The target is thiamine-phosphate synthase.

Target sequence: MLKDALKLYLVTNRNKQISDIEFLDIIEKSIIGGVTSVQLREKNLEYDEFLKLAYQCKEIASTHNISLFINDNLAIAKKVSADGVHVGQNDISLNNAREFLGNDFIIGISVNNLSQLNNKQNIFANYISLGPIFYTNTKLDIEKPIGVKEISLLTKNKIKPTILIGGITLDNIHQLMNSNVDGFAISSAIFNDQNPKIQASKFKFKINEFQKGA

Starting minibinder: MSPSQREAMRLLDRYRRDTDNVEYFQAFASYLKASDSTPAEKEAFEERLGAVLVARRERLARAQ

A model of the two together, with the target as the first chain:
Amino acid sequence: MLKDALKLYLVTNRNKQISDIEFLDIIEKSIIGGVTSVQLREKNLEYDEFLKLAYQCKEIASTHNISLFINDNLAIAKKVSADGVHVGQNDISLNNAREFLGNDFIIGISVNNLSQLNNKQNIFANYISLGPIFYTNTKLDIEKPIGVKEISLLTKNKIKPTILIGGITLDNIHQLMNSNVDGFAISSAIFNDQNPKIQASKFKFKINEFQKGA
Amino acid sequence: MSPSQREAMRLLDRYRRDTDNVEYFQAFASYLKASDSTPAEKEAFEERLGAVLVARRERLARAQ
């Protein structure tokens, strides 16, 4: 179910000149380690390269029964039959995304504040990502970190599946254990680790421990 | 009218009657991120895109 797919949500972060083979291997090892869904996030690929990579990601995801989300590119998500898309506040509107994709696609929306959380357009989305939670290195401070204290307030009246994102590491995830959320989106802390499989298993273990202490 | 807006509107007019083609939505997405158009212009484009999407759906339903 969607909530199960959101539990440990990998966002790819190809920040070095690694090959497509290495990129795909990191994804597969992360899945074997316990990742429950993958968002393919590529900002600077040409269409043909992104499409090829999306097909390859879809094949890996299907082999492991993992949900695949495409960041921003609705057309590629539709063409490769991804499970869904994830969009931001400056992307196509949710009503137009839903009209283009139809009712079977999962749509996720990035939310950074209470105003965006309360937007009536969110009725067209299936899940919310709420972030950034922690400060990260940034060239832009477009979105201020929400911080741990405000998360409980923002998730109090949760009506959609919700994941937390932004600067989450093995060292700080424990601070989020009292939040009313369905999962955690992890990027560099798994994807760019020297052993993505082991890192994913450590995150999965910590998330399971949170559930035991509830 | 900005060059990005002019191109996006031209492609939207073609898309209205054409088959479903990924190139159209790439152009639309690029326009929505373009810095040479105002938020109001982008909102107007979104409204027109919505109308085109509905018209396409209704046309395809009648063709059955």
């Amino acid at each position: 179910m969607l909530k199960d797919a959101l539990k440990l949500y990998l966002v790819t972060n190809r920040n070095k000149q690694i090959s497509d083979i290495e990129f795909l291997d990191i994804i597969e090892k992360s899945i074997i380690g316990g990742v429950t869904s993958v968002q393919l996030r590529e900002k600077n690929l040409e269409y043909d390269e992104f499409l090829k990579l999306a097909y390859q990601c879809k094949e890996i995801a299907s082999t492991h029964n993992i949900s695949l989300f495409i960041n921003d590119n609705l057309a590629i998500a539709k063409k490769v039959s991804a499970d869904g898309v994830h969009v931001g506040q400056n992307d196509i509107s949710l009503n137009n995304a839903r009209e283009f994709l139809g009712n079977d696609f999962i749509i996720g929306i990035s939310v950074n504040n209470l105003s965006q959380l309360n937007n009536k357009q969110n009725i067209f989305a299936n899940y919310i990502s709420l972030g950034p939670i922690f400060y990260t290195n940034t060239k832009l401070d477009i979105e201020k970190p929400i911080g741990v204290k405000e998360i409980s307030l923002l998730t109090k009246n949760k009506i959609k599946p919700t994941i937390l994102i932004g600067g989450i590491t093995l060292d700080n995830i424990h601070q989020l254990m009292n939040s009313n959320v369905d999962g955690f989106a992890i990027s560099s802390a798994i994807f760019n680790d020297q052993n993505p499989k082991i890192q994913a298993s450590k995150f999965k273990f910590k998330i399971n421990e949170f559930q035991k202490g509830a | 009218m900005s060059p990005s807006q002019r191109e996006a509107m031209r492609l939207l007019d073609r898309y209205r009657r054409d088959t479903d083609n990924v190139e159209y939505f790439q152009a639309f997405a690029s326009y929505l991120k373009a810095s040479d158009s105002t938020p109001a212009e982008k909102e107007a484009f979104e409204e027109r895109l919505g109308a085109v999407l509905v018209a396409r759906r209704e046309r395809l339903a009648r063709a059955q």

Nothing here comes from a measurement: every structure and every effect on binding is predicted.

What does Asp20Ile/Leu53Phe do to the starting binder? Predicted binding is sharply reduced. Asp20, in a binder loop, originally forms a salt bridge with target Lys78, while Leu53 on helix 3 rests against target Asn96, Glu99 and Phe100. The variant has no reliable bound structure, and either the lost charge or the bulkier ring could be responsible. The start remains the running best.

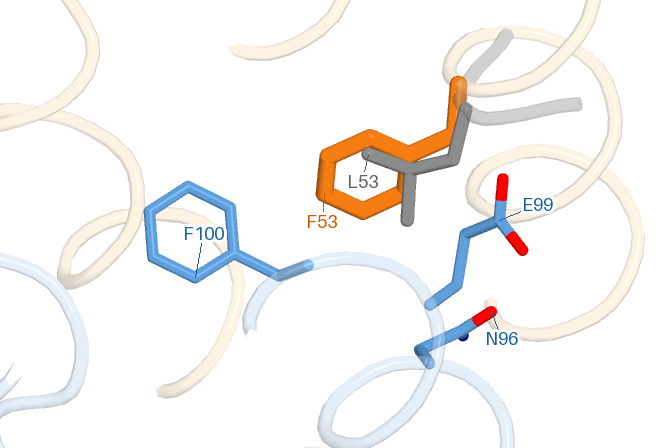
Binder mutation Leu53Phe, with the old side chain in gray, the new one in orange, and target Asn96, Glu99 and Phe100 in blue. In every panel, a dashed line is a polar contact in that particular model; a bond that most other predictions lack is treated as absent in the text.

How does Leu49Asn fare? It is predicted to destabilize the complex severely. Leu49 on helix 3 lies against target Ile92 and Asn96, and with asparagine there, no convincing binding mode emerges. A polar amide is probably a poor partner for the hydrocarbon side chain of Ile92.

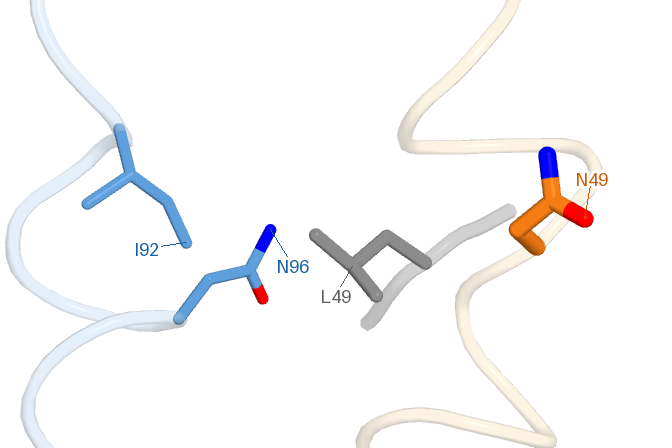
Leu49Asn, overlaid on the earlier pose, with target Ile92 and Asn96.

What about Phe25Leu/Leu53Arg? This pair is predicted to impair binding greatly, leaving the binder's placement uncertain. Phe25 on helix 2 normally touches target Ile92 and shares target Phe100 with binder Leu53. Shrinking one side chain and charging the other could each disrupt this hydrophobic cluster.

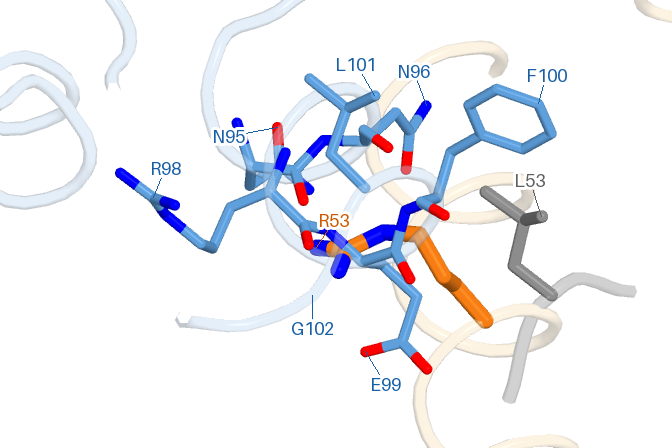
Leu53Arg, overlaid on the earlier pose, with target residues including Asn96, Glu99 and Phe100.

What happens with Leu53Tyr alone? Predicted binding is much reduced. No dependable structure shows what replaces leucine's contacts, but the long, rigid phenol may not fit against the target helix bearing Asn96, Glu99 and Phe100.

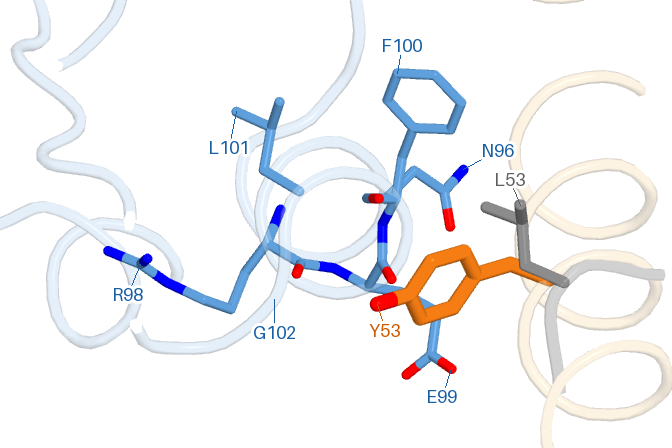
Leu53Tyr, overlaid on the earlier pose, near target Asn96, Glu99 and Phe100.

How does the complex respond to Phe25Trp/Leu49Ser? The mutations are predicted to destabilize it heavily, and the binder finds no well-defined position. Both original residues touch target Ile92. Tryptophan might crowd that patch and serine might leave it uncovered, but their effects cannot be separated.

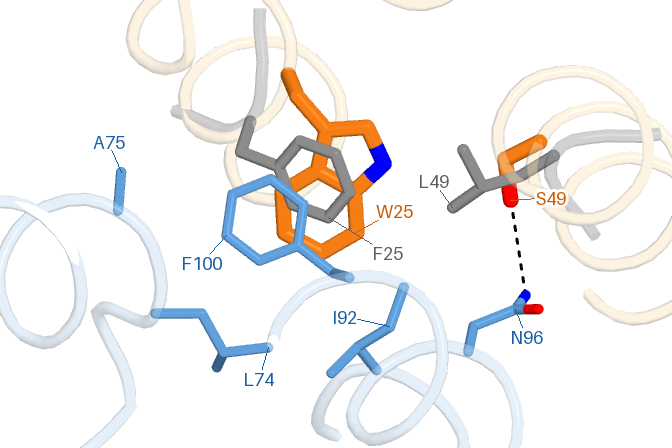
Phe25Trp/Leu49Ser with target Leu74, Ala75, Ile92, Asn96 and Phe100.

And Phe25Tyr? Predicted binding is reduced. The ring keeps target Ile92 and Phe100 and also reaches target Leu74 and Ala75, while binder Val22 loses touch with Ala75. Wider contact need not help: placing a hydroxyl among nonpolar groups may cost more in lost hydration than it returns.

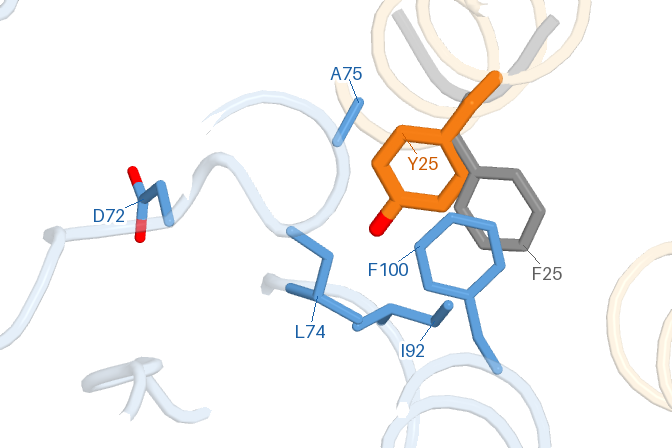
Phe25Tyr with target Asp72, Leu74, Ala75, Ile92 and Phe100.

What is the effect of Glu46Val? It is predicted to impair binding severely. Glu46 on helix 3 sits against target Ile92 and Ser93, hydrogen bonding to the backbone and side chain of Ser93 and to target Asn96. Valine's side chain cannot hydrogen bond, which may explain why this design has no trustworthy bound arrangement.

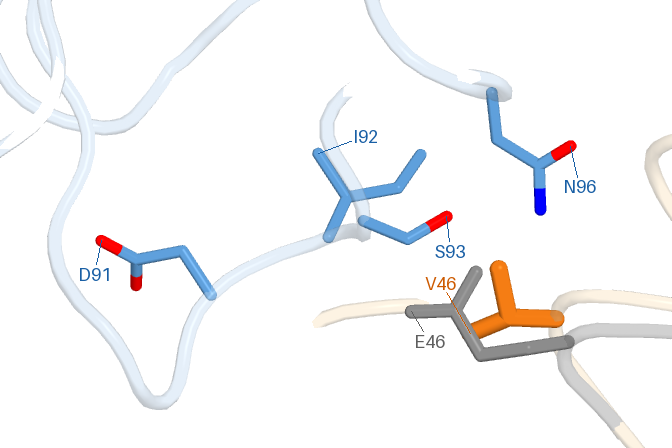
Glu46Val, overlaid on the earlier pose, with target Asp91, Ile92, Ser93 and Asn96.

Where does Tyr15Val/Glu46Phe lead? Predicted binding is greatly reduced, with no clear docking geometry. Tyr15 on helix 1 only grazes target Phe100, while phenylalanine at binder position 46 cannot supply glutamate's side-chain hydrogen bonds. That loss would fit the Glu46Val result, although Tyr15Val may also contribute.

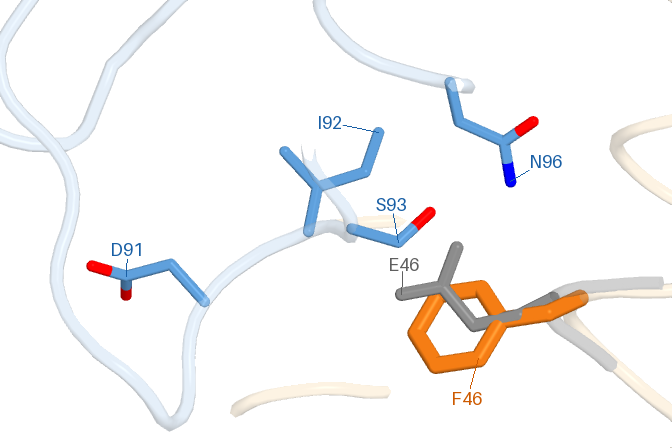
Glu46Phe, overlaid on the earlier pose, with target Asp91, Ile92, Ser93 and Asn96.

What does Arg14Ile do? It is predicted to stabilize the complex, and this design becomes the running best. Neither side chain at this helix 1 position keeps contact with the target. Elsewhere, binder Val22 gains target Phe100 and binder Glu23 meets target Tyr47, though binder Leu49 loses target Asn96 and binder Arg56 approaches the like-charged target Lys78. The benefit seems indirect, perhaps through a shift in how the helices sit.

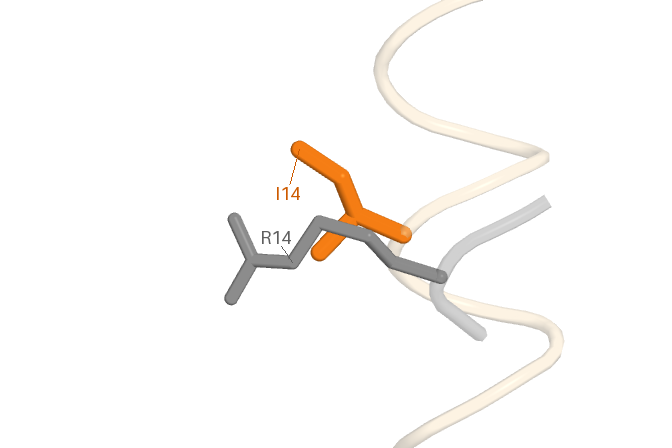
Arg14Ile, with no target residue close enough to draw.

How does adding Met9Gln play out? Predicted binding is greatly improved, so the mutation joins Arg14Ile in the running best. Position 9, also on helix 1, has no lasting target contact before or after. On helix 2, however, Glu23 gains a salt bridge to target Lys79, and Gln26 settles against target Asn73 and hydrogen bonds to the backbone of target Leu74. In exchange, Gln26 gives up target Tyr47 and its hydrogen bond to Asn73, and binder Leu32 leaves target Ile92. The new polar contacts may account for the gain, but how Gln9 brings them about is unclear.

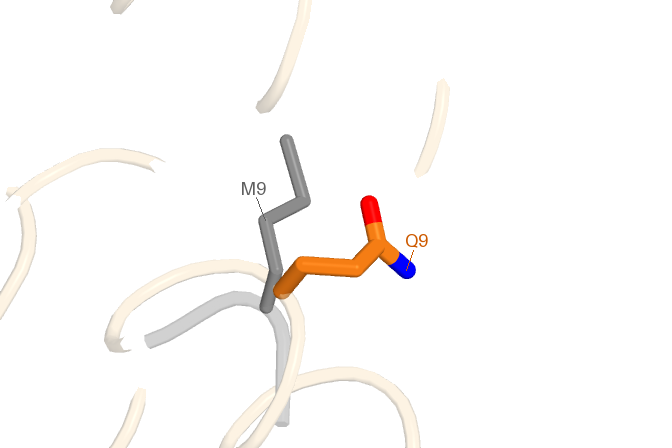
Met9Gln, with no target residue close enough to draw.

What about Val54Ile? It is predicted to destabilize the complex strongly and is not kept. On helix 3, valine just brushes target Glu99, whereas the larger isoleucine presses against it. Binder Leu32 regains target Ile92, but binder Glu23 loses its salt bridge and binder Gln26 its hydrogen bonds to the target backbone at Leu74 and Ala75. Extra bulk on one helix may tilt the other away from its partners.

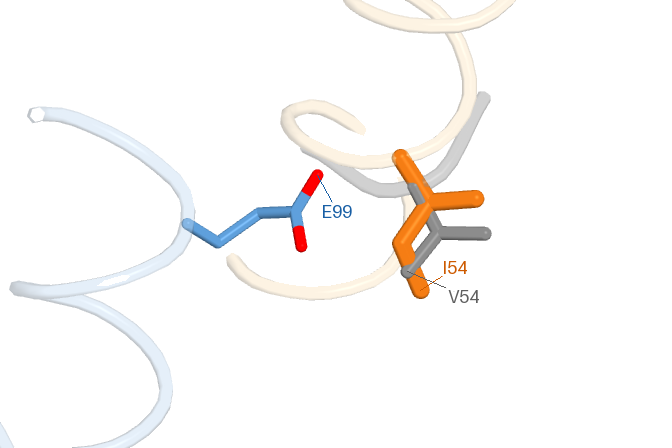
Val54Ile with target Glu99.

What comes of Gln9Met/Glu46Asn? Predicted binding is sharply reduced. The shorter Asn46 still hydrogen bonds to target Ser93 and Asn96 but no longer nestles against target Ile92 and Ser93. The restored Met9 stays off the interface, while the bonds from binder Glu23 to target Lys79 and from binder Gln26 to target Leu74 disappear. Undoing Met9Gln could explain much of this, so asparagine's share is unknown.

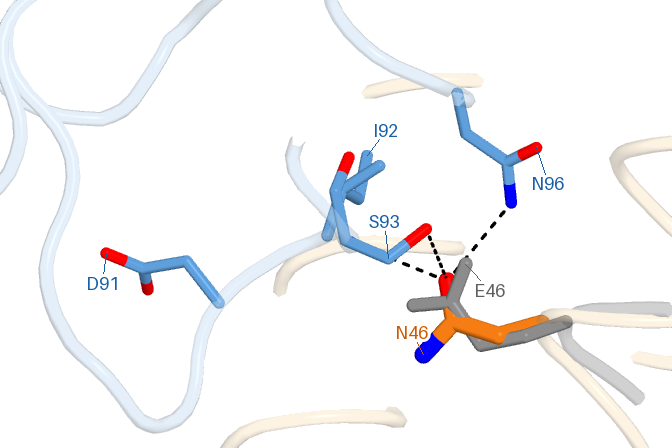
Glu46Asn with target Asp91, Ile92, Ser93 and Asn96.

How does Leu53Phe behave by itself? It is predicted to impair binding heavily relative to the running best, and no reliable complex emerges. Together with Leu53Tyr, this suggests that the target surface at Asn96, Glu99 and Phe100 accommodates leucine better than an aromatic ring.

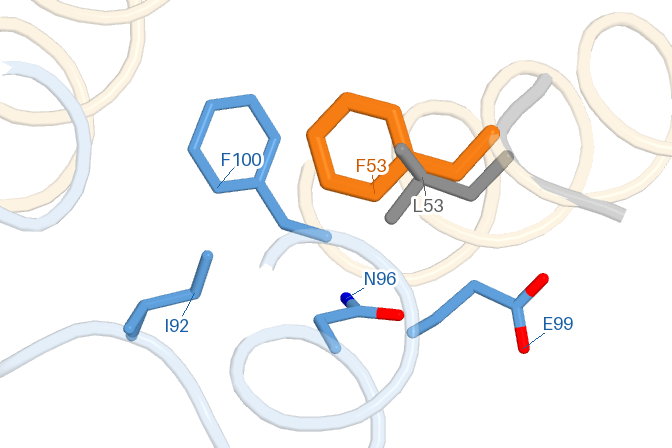
Leu53Phe with target Ile92, Asn96, Glu99 and Phe100.

What follows from Glu46Gln? Predicted binding is much reduced. Glutamine retains most of glutamate's contacts but trades the hydrogen bond with the target's Ser93 side chain for one with its Asp91 backbone. On helix 2, Val22 and Glu23 lose their respective packing and salt bridge with target Lys79, and Phe25 loses target Leu74, while Gln26 and Leu32 return to target Tyr47 and Ile92. Replacing a charged acceptor with a neutral amide may be enough to reseat the binder.

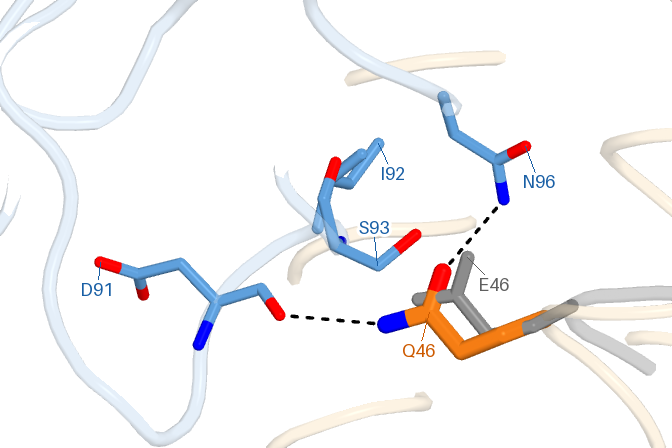
Glu46Gln with target Asp91, Ile92, Ser93 and Asn96.

And Phe25Arg/Glu46Thr? The pair is predicted to destabilize the complex severely, leaving its geometry unresolved. In the running best, Phe25 lies against target Leu74 and Phe100, an unlikely home for a charge. Threonine may also be too short to reproduce glutamate's contacts with target Ser93 and Asn96.

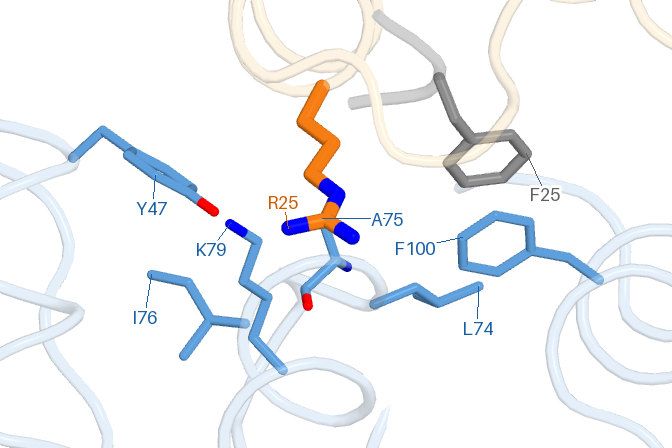
Phe25Arg, overlaid on the earlier pose, with target residues including Leu74, Ala75 and Phe100.

What does Phe25Leu do alone? It is predicted to impair binding greatly. Leucine keeps target Phe100 but misses target Leu74. Binder Gln26 also loses its bond to the Leu74 backbone, and target Lys79 loses its packing with binder Val22 and its salt bridge with binder Glu23. Hydrophobicity alone seems insufficient without the ring's size and shape.

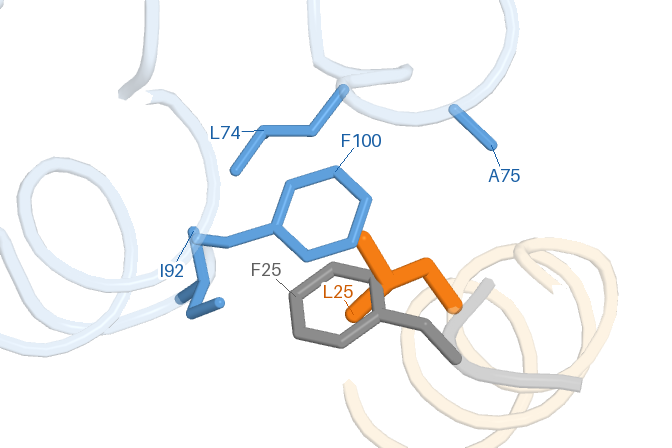
Phe25Leu with target Leu74, Ala75, Ile92 and Phe100.

How does Ser30Asp/Ser37Leu fare? Predicted binding is improved, and both mutations enter the running best. Neither position 30 on helix 2 nor position 37 in the following loop steadily touches the target, before or after. Binder Glu23 gains a hydrogen bond to target Tyr47, but the contacts do not reveal why, or which mutation matters.

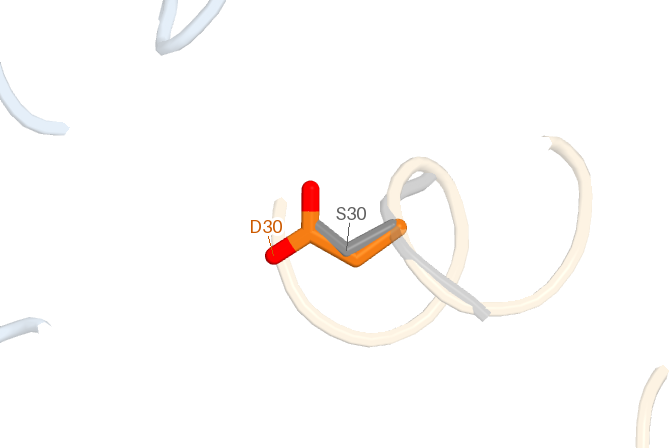
Ser30Asp, with no target residue close enough to draw.

What happens with Lys33Glu? It is predicted to destabilize the complex strongly and is not kept. Lys33 on helix 2 forms salt bridges with target Asp72 and Asp91, despite lying near target Lys43. Glutamate puts a negative charge beside those aspartates, presumably turning attraction into repulsion.

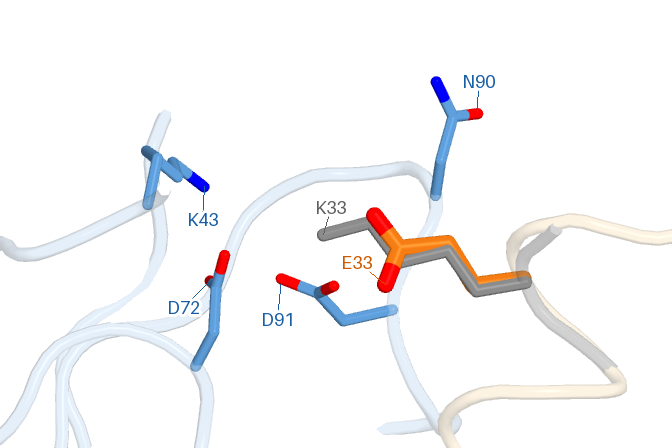
Lys33Glu with target Lys43, Asp72, Asn90 and Asp91.

The best design overall carries Met9Gln/Arg14Ile/Ser30Asp/Ser37Leu, and its predicted binding is greatly improved over the start.

Final sequence: MSPSQREAQRLLDIYRRDTDNVEYFQAFADYLKASDLTPAEKEAFEERLGAVLVARRERLARAQ

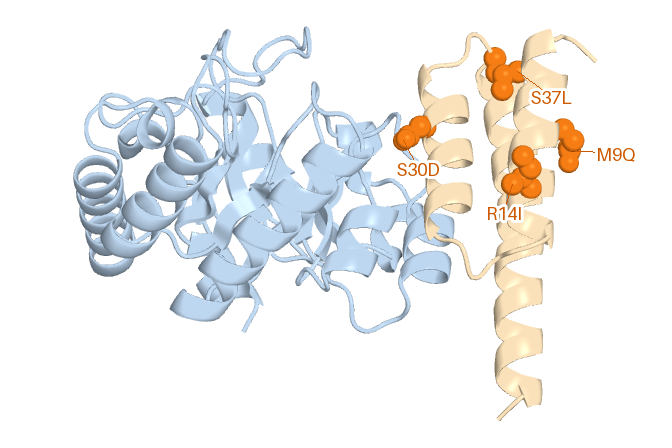
The whole final complex, with the target in pale blue, the binder in pale orange and the side chains that differ from the start as orange spheres.

For this target, the predictions favor a closely fitted hydrophobic center on binder helices 2 and 3. That means phenylalanine at 25 against target Leu74 and Phe100, leucine at 49 against target Ile92 and Asn96, and leucine at 53 against target Asn96, Glu99 and Phe100. Beside it, they favor glutamate at 46 for hydrogen bonds to target Ser93 and Asn96, and lysine at 33 for target Asp72 and Asp91.

The modelled interface also uses binder residues that are never mutated here. Val22 extends the hydrophobic patch, Glu23 engages target Tyr47 and Lys79, Gln26 bonds to the target backbone at Leu74 and Ala75, and Arg57 pairs with target Glu99.

The predictions argue against aromatic rings at binder position 53, extra bulk at 54, a polar residue at 49, a negative charge at 33, and even conservative replacements at 25 or 46. They favor keeping those side chains and varying positions outside the interface, where every mutation carried forward lies.